Biochemist: The target is the flagellar biosynthesis protein FlgN from Gammaproteobacteria: MTALAAEQLIAQQLHNLQQLEELLSVEKEVLQKQSPQALTAVTEQKEALLKDIQQLDEQNAQNIILKNEVKSGIHQQEIAEIEAILLRCKDKNQVNGQIIQQSSLAAERMKNSLLENHNRSSMTYNSKGKKSGGLSSLGIKA

The starting nanobody is: QVQLVETGGGLVQPGGSLRLSCTASGFDFSRAIMTWYRQAPGKQRELVAVIVPVEGATNYTDSVRGRFTISRDNTKNMVYLQMNSLKPEDTAVYYCNVLGRNSWGQGTQVTVSS

In silico complex, binder last:
């Protein structure tokens, strides 16, 4: 029985999403201040964190014990928290994307780099019709 | 090798203040997003504050906003957490870290008790 491991995997994803929400709030402030060094640091960390979130979701999708526990409602509270944070992250990311698009940033290369990172981090992970930008291992659609 | 050493914890009365310090080495501090976390007994570690390398752009968890201030000194590779108006619920071990890193030092104990 890996019930403890399944609980830890859910807790790890919750932790990652809490970090992402905080980073998106800081990203907004950094975008408004137009600081290149800070934007680079935020962009690098955002990409790394989104990759970690995606990889954990893919691993969790292969975990039959976690899948069964989610289906039976054992982790309902934690999954609800994850869904709430994910929705707030998508909201904040959309706002930050609008700031990037409307920006009069002095260097077009910087704007293009920010838009590329934003598109990668939009939580619209897959543009194909079968998938959405949620966490499929937890049954969350975004 | 990343090394982060937290100091400045202690016992204070409610309403009191403490200033935590974190000495960092083994990575490019000037480009790092630095964090403070805390862990109360029996609870999960939670993010408290974050600071980016430039212009002091910061964010805080709601329960400490307006009471805690994160700051950094890139010349000394140090991160600070000024904690004011302390409450018993702030009692925890406090850790500094680089955002996204999941290895932890010993931290520093803060106890708020009358």
């Amino acid at each position: 029985m890996t019930a403890l491991a399944a609980e830890q995997l859910i807790a790890q994803q919750l932790h990652n999403l809490q970090q992402l929400e905080e980073l998106l709030s800081v990203e907004k402030e950094v975008l408004q201040k137009q600081s290149p060094q800070a934007l680079t640091a935020v962009t690098e960390q955002k990409e790394a964190l989104l990759k970690d979130i995606q990889q954990l979701d893919e691993q969790n999708a292969q975990n039959i014990i976690l899948k069964n526990e989610v289906k039976s409602g054992i982790h309902q509270q934690e999954i609800a928290e994850i869904e709430a944070i994910l929705l707030r992250c998508k909201d904040k990311n959309q706002v930050n994307g609008q700031i990037i698009q409307q920006s009069s940033l002095a260097a077009e290369r910087m704007k293009n780099s920010l838009l590329e990172n934003h598109n990668r981090s939009s939580m619209t992970y897959n543009s194909k019709g079968k998938k959405s930008g949620g966490l499929s291992s937890l049954g969350i659609k975004a | 090798q990343v090394q982060l050493v937290e100091t400045g914890g202690g016992l204070v009365q409610p309403g009191g203040s403490l200033r935590l310090s974190c000495t960092a080495s083994g990575f490019d501090f000037s480009r790092a997003i630095m964090t403070w976390y805390r862990q109360a007994p029996g609870k999960q570690r939670e993010l408290v504050a974050v600071i980016v390398p430039v212009e002091g752009a910061t964010n805080y968890t709601d329960s400490v906003r307006g009471r805690f201030t994160i700051s950094r000194d890139n010349t000394k590779n140090m991160v600070y957490l000024q904690m004011n108006s302390l409450k018993p619920e702030d009692t925890a071990v406090y850790y500094c870290n680089v955002l996204g890193r999941n290895s932890w030092g010993q931290g520093t104990q803060v106890t708020v008790s009358s």

Structural biologist: Every structure and outcome here comes from prediction, with nothing measured in an experiment.

Biochemist: Numbering sequentially along each chain, what does N59F+G100S do to the nanobody?

Structural biologist: It is predicted to weaken binding, so the starting design remains the parent sequence. Originally, binder Asn59 in CDR2 hydrogen-bonds to target Glu22, and the backbone of binder Gly100 in CDR3 bonds to target Gln19. Phenylalanine cannot replace the amide's hydrogen bond, but the variant cannot be placed reliably on the target, and either mutation could be responsible.

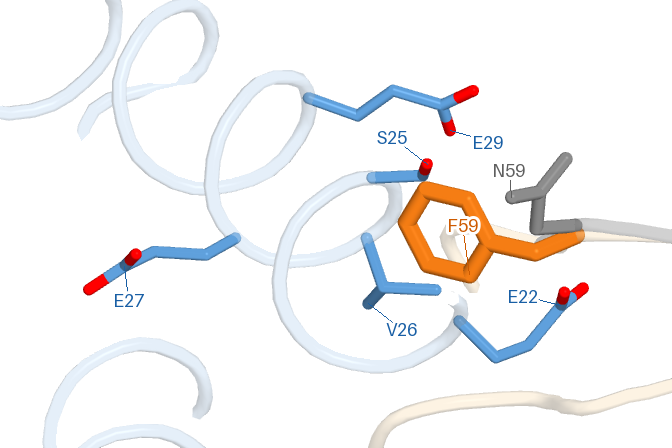
N59F, overlaid on the parent's pose near target Glu22, Ser25 and Val26, with the old side chain gray, the new one orange and target residues blue. Each close-up shows one of several predicted models, with close polar atoms joined by dashes; only those that persist from model to model count as bonds in the text.

Biochemist: What about V54G?

Structural biologist: Predicted affinity increases, and this becomes the parent sequence. Binder Val54 in CDR2 rests against target Gln37, which glycine only grazes, and binder Tyr37 in the framework loses its hydrogen bond to target Gln19. Those losses don't explain the gain; perhaps glycine lets the loop adopt a more comfortable shape.

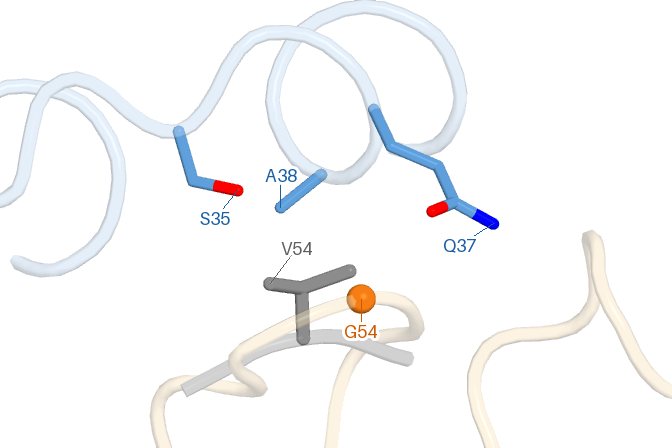
V54G beside target Ser35, Gln37 and Ala38.

Biochemist: How does N59D fare?

Structural biologist: It is expected to hurt and is dropped. Binder Asn59 hydrogen-bonds to target Glu22, whereas aspartate puts a negative charge beside that carboxylate. The two side chains are nearly the same size, so the likely cost is trading a hydrogen-bond donor for repulsion.

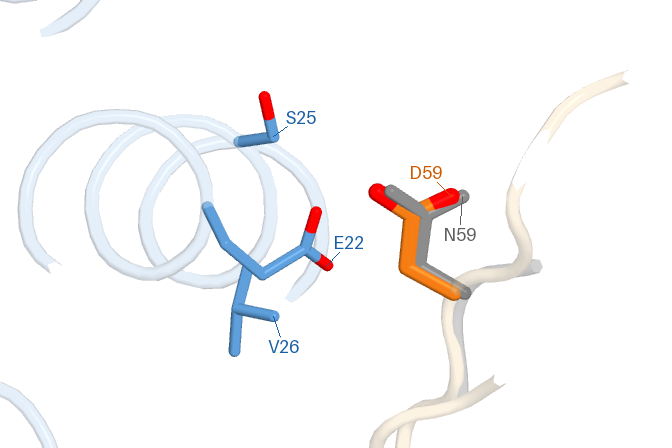
N59D near target Glu22, Ser25 and Val26.

Biochemist: And V50I+G100N?

Structural biologist: This pair is predicted to stabilize the complex, and both mutations join the parent sequence. Binder residue 50 in CDR2 lies against target Val26 either way. Binder Asn100 keeps glycine's backbone bond to target Gln19, while its side chain meets target Leu49 and hydrogen-bonds to target Asp52.

Elsewhere, binder Tyr37 regains its bond to target Gln19 and contacts target His15, and binder Leu99 settles against target Gln45. Binder Val52 loses target Val30, and binder Asn102 loses target His15. The added reach at position 100 is a plausible explanation, though this variant cannot divide the credit.

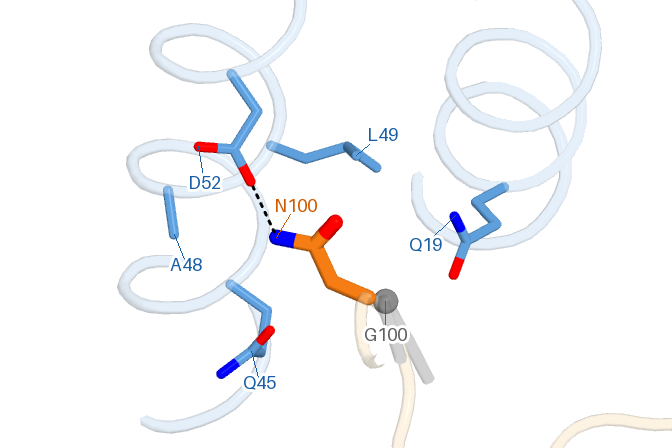
G100N among target Gln19, Gln45, Leu49 and Asp52.

Biochemist: What happens with R31K+I50V?

Structural biologist: Predicted affinity decreases sharply, so the parent sequence stands. Binder residue 31 in CDR1 stays positive and only brushes target Ala41. Binder Val50 still meets target Val26, and binder Val52 even recovers target Val30. The contacts don't account for such a loss. Valine may fill the space less well than isoleucine, but the lysine could also matter.

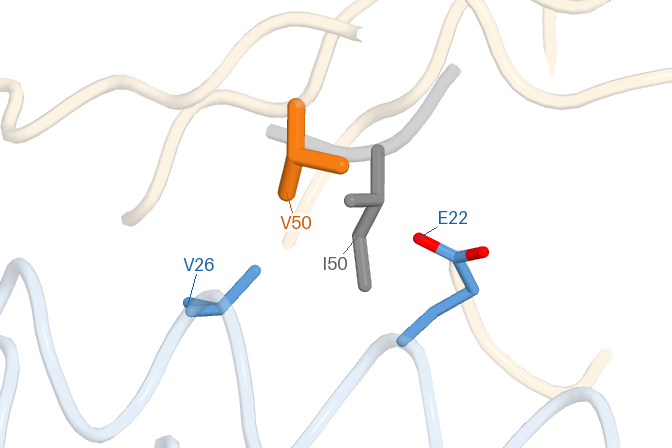
I50V next to target Glu22 and Val26.

Biochemist: What is the outcome for A57R?

Structural biologist: It is expected to be a much weaker binder and is set aside. Binder Ala57 in CDR2 sits against target Glu29. Arginine might seem a natural partner for glutamate, yet the variant has no dependable modelled position on the target. Possibly the long side chain cannot fit where a methyl group does.

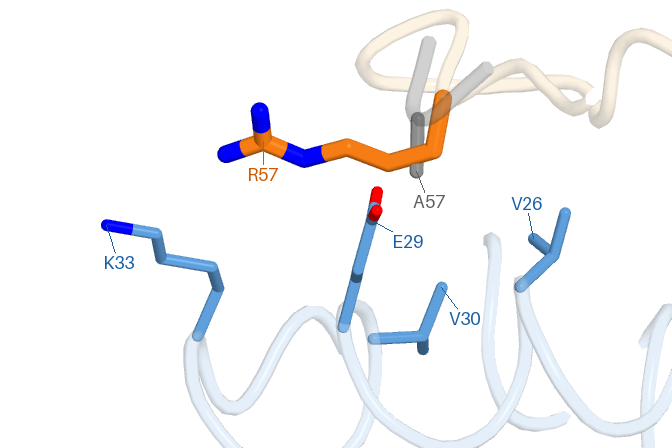
A57R with target Glu29, Val30 and Lys33.

Biochemist: How about R31K+P53N?

Structural biologist: That is predicted to destabilize the complex greatly, and neither mutation is kept. Binder Pro53 in CDR2 presses on target Ala41, while asparagine only skims target Gln37 and Ala38. Binder residue 31 stays peripheral, and binder Val52 gains contact with target Val42. Losing proline's nonpolar contact or backbone restraint could be costly, though its effect isn't separated from that of R31K.

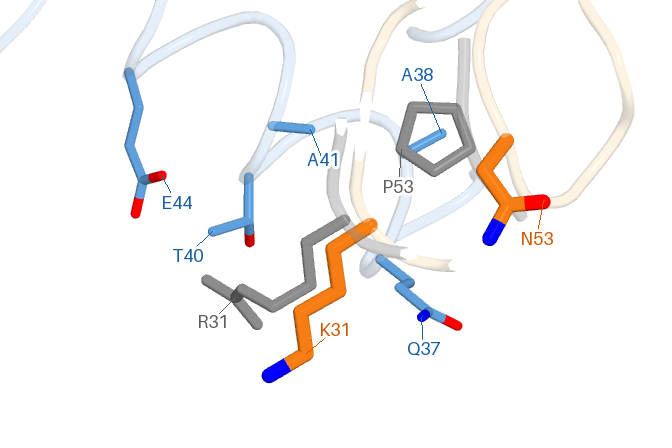
P53N and R31K near target Gln37, Ala38, Ala41 and Glu44.

Biochemist: What does N59Y do?

Structural biologist: It is predicted to weaken binding substantially, so asparagine stays. In the parent sequence, binder Asn59 hydrogen-bonds to target Glu22 and leans on target Ser25. The tyrosine variant's placement is too uncertain to read contacts from. Together with the aspartate and phenylalanine variants, this suggests that the site prefers a compact, neutral hydrogen-bond donor.

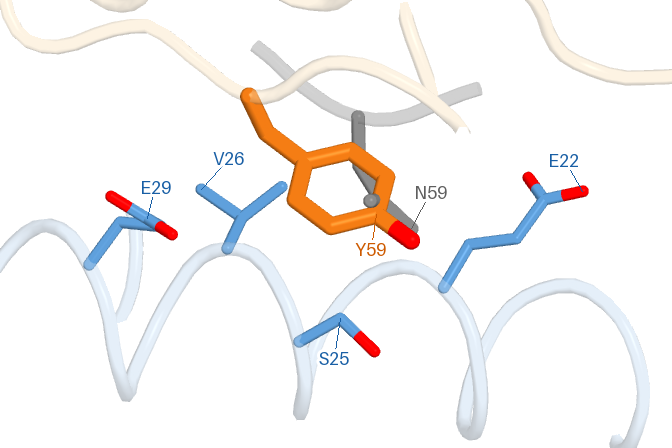
N59Y beside target Glu22, Ser25, Val26 and Glu29.

Biochemist: And G54V+N100S?

Structural biologist: The pair is expected to hurt considerably and is discarded. Binder Val54 restores contact with target Gln37, but binder Val52 loses target Val26. Binder Ser100 lacks asparagine's hydrogen bonds to target Gln19 and Asp52 and hardly reaches target Leu49. Serine may be too short, although valine at 54 was already the less favored choice, so both could contribute.

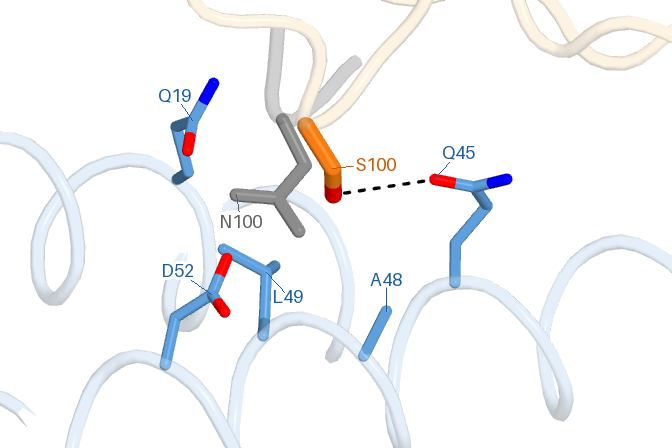
N100S among target Gln19, Gln45, Leu49 and Asp52.

Biochemist: What comes of R101G?

Structural biologist: It is predicted to strengthen binding and becomes the parent sequence. Neither arginine nor glycine at this CDR3 position makes a lasting contact with the target. However, neighboring binder Asn100 gains a further hydrogen bond to target Gln19. The benefit may therefore be indirect, with a more flexible backbone letting the asparagine settle into place.

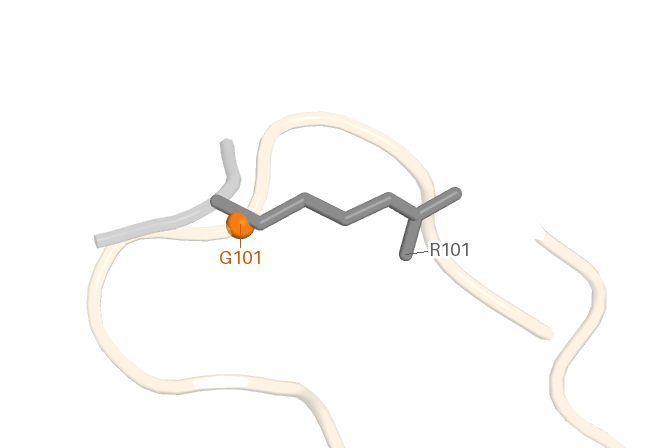
R101G, with no target residue close enough to be drawn.

Biochemist: How does S30R+I50L compare?

Structural biologist: Predicted affinity is essentially unchanged, and the parent sequence is retained. The backbone hydrogen bond between binder Ser30 in CDR1 and target Gln37 disappears with arginine. Binder Leu50 keeps isoleucine's contacts with target Glu22 and Val26 but loses target Leu23.

Meanwhile, binder Asn59 shifts from target Ser25 to Val26 and bonds to the backbone of target Glu22, and binder Asn100 gains packing against target Gln19. These changes may offset one another, so leucine seems tolerable at 50, at least in this pairing.

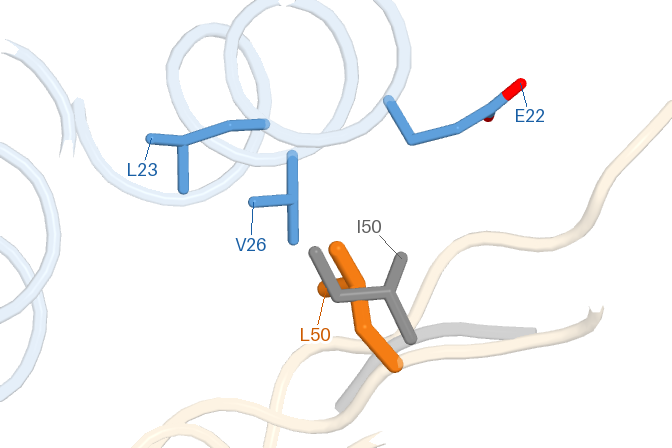
I50L next to target Glu22, Leu23 and Val26.

Biochemist: What about N100G?

Structural biologist: Predicted affinity decreases steeply, so asparagine remains. Binder Asn100 hydrogen-bonds to target Gln19 and Asp52 and lies against target Leu49, whereas glycine makes only glancing contact with target Gln19 and Gln45. New hydrogen bonds from binder Asn59 to target Ser25 and from the binder's Leu99 backbone to target Gln45 don't compensate. This single mutation isolates the value of Asn100, which probably comes from bridging two helical stretches of the target.

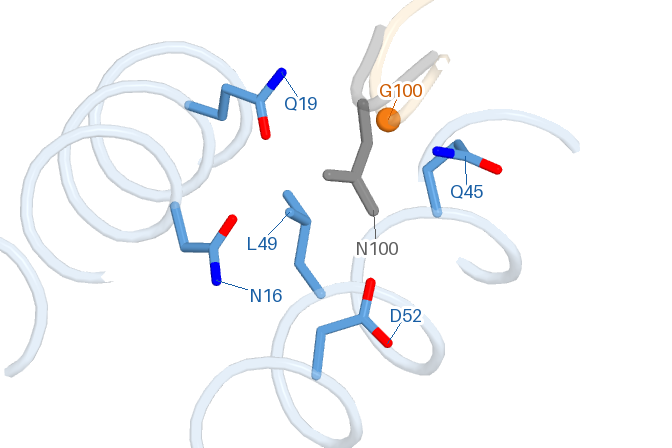
N100G with target Gln19, Gln45, Leu49 and Asp52.

Biochemist: And P53S?

Structural biologist: It is expected to be a far weaker binder and is not carried forward. Binder Pro53 loses its seat on target Ala41, and serine scarcely reaches target Ala38, although binder Val52 picks up target Val42. This resembles the P53N variant, now without a second mutation. I infer that proline's ring provides a fit or a loop shape that these small polar residues cannot.

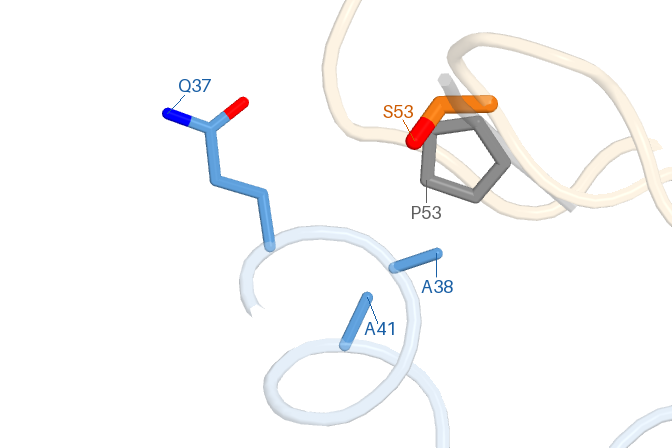
P53S near target Gln37, Ala38 and Ala41.

Biochemist: What happens with R31G+T58I?

Structural biologist: The pair is predicted to destabilize the complex markedly, leaving the parent sequence as it is. Binder Arg31, and Thr58 in CDR2, touch the target only lightly, as do their replacements.

Farther away, binder Tyr37 loses packing against target His15 and Gln19, and binder Leu47 loses target Gln19. In exchange, binder Pro53 meets target Gln37 and binder Asn100 bonds to target Gln45. The nanobody may shift at the expense of its framework contacts, but neither mutation can be singled out.

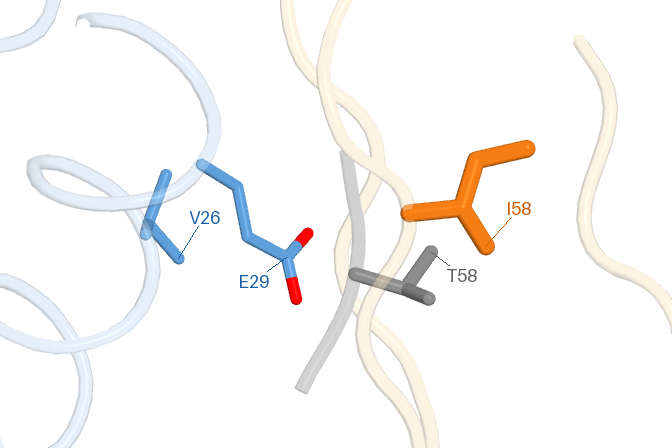
T58I beside target Val26 and Glu29.

Biochemist: How does G54S+A57N fare?

Structural biologist: It is expected to hurt, and neither mutation is adopted. Binder Gly54 has no persistent contact, while serine hydrogen-bonds to Ser35 in a target loop. Binder Asn57 keeps alanine's contact with target Glu29 and adds target Val30. These added contacts leave the loss unexplained, though it fits the earlier hints that both positions prefer very small residues.

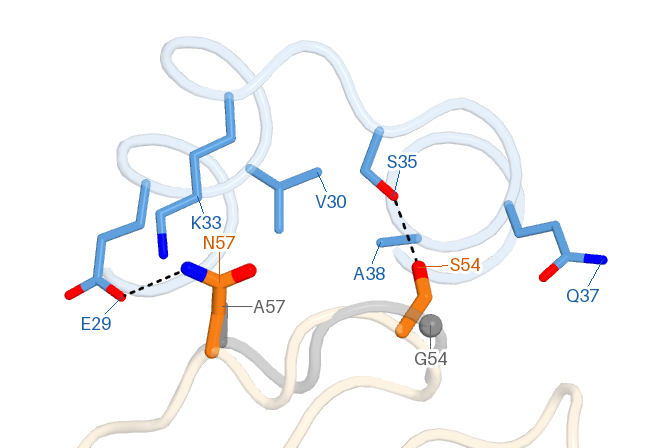
A57N and G54S near target Glu29, Val30, Ser35 and Gln37.

Biochemist: Which design comes out best overall?

Structural biologist: The one carrying V50I+V54G+G100N+R101G. It is expected to be a much stronger binder than the starting nanobody, and its interface is predicted with confidence.

Its sequence is: QVQLVETGGGLVQPGGSLRLSCTASGFDFSRAIMTWYRQAPGKQRELVAIIVPGEGATNYTDSVRGRFTISRDNTKNMVYLQMNSLKPEDTAVYYCNVLNGNSWGQGTQVTVSS

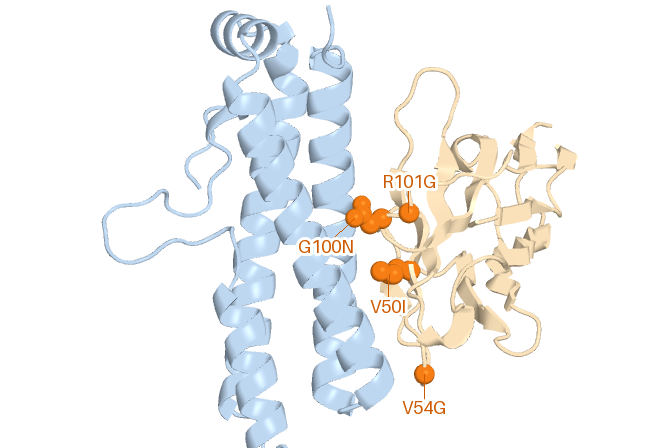
The whole final complex, with the target pale blue, the binder pale orange and side chains that differ from the start as orange spheres.

Biochemist: So what does this target want from a binder?

Structural biologist: The predictions favor nonpolar side chains against its helices, flanked by neutral hydrogen-bonding groups. Binder Ile50 covers target Glu22, Leu23 and Val26, binder Val52 meets target Val26, Val30 and Ala38, and binder Pro53 sits on target Ala41. Binder Ile33, Tyr37, Leu47 and Leu99 extend that surface, though, like Val52, they are never varied.

The clearest preferences in the binder are proline at 53, asparagine at 59 facing target Glu22, and asparagine at 100 linking target Gln19 and Asp52. Glycine is favored at binder positions 54 and 101, and alanine at 57.

The predictions argue against an acidic or aromatic residue at 59, arginine at 57, a small polar replacement for Pro53, or shortening Asn100. Binder Arg31 also deserves caution: every variant that changes it is predicted to bind far more weakly, although each carries another mutation too.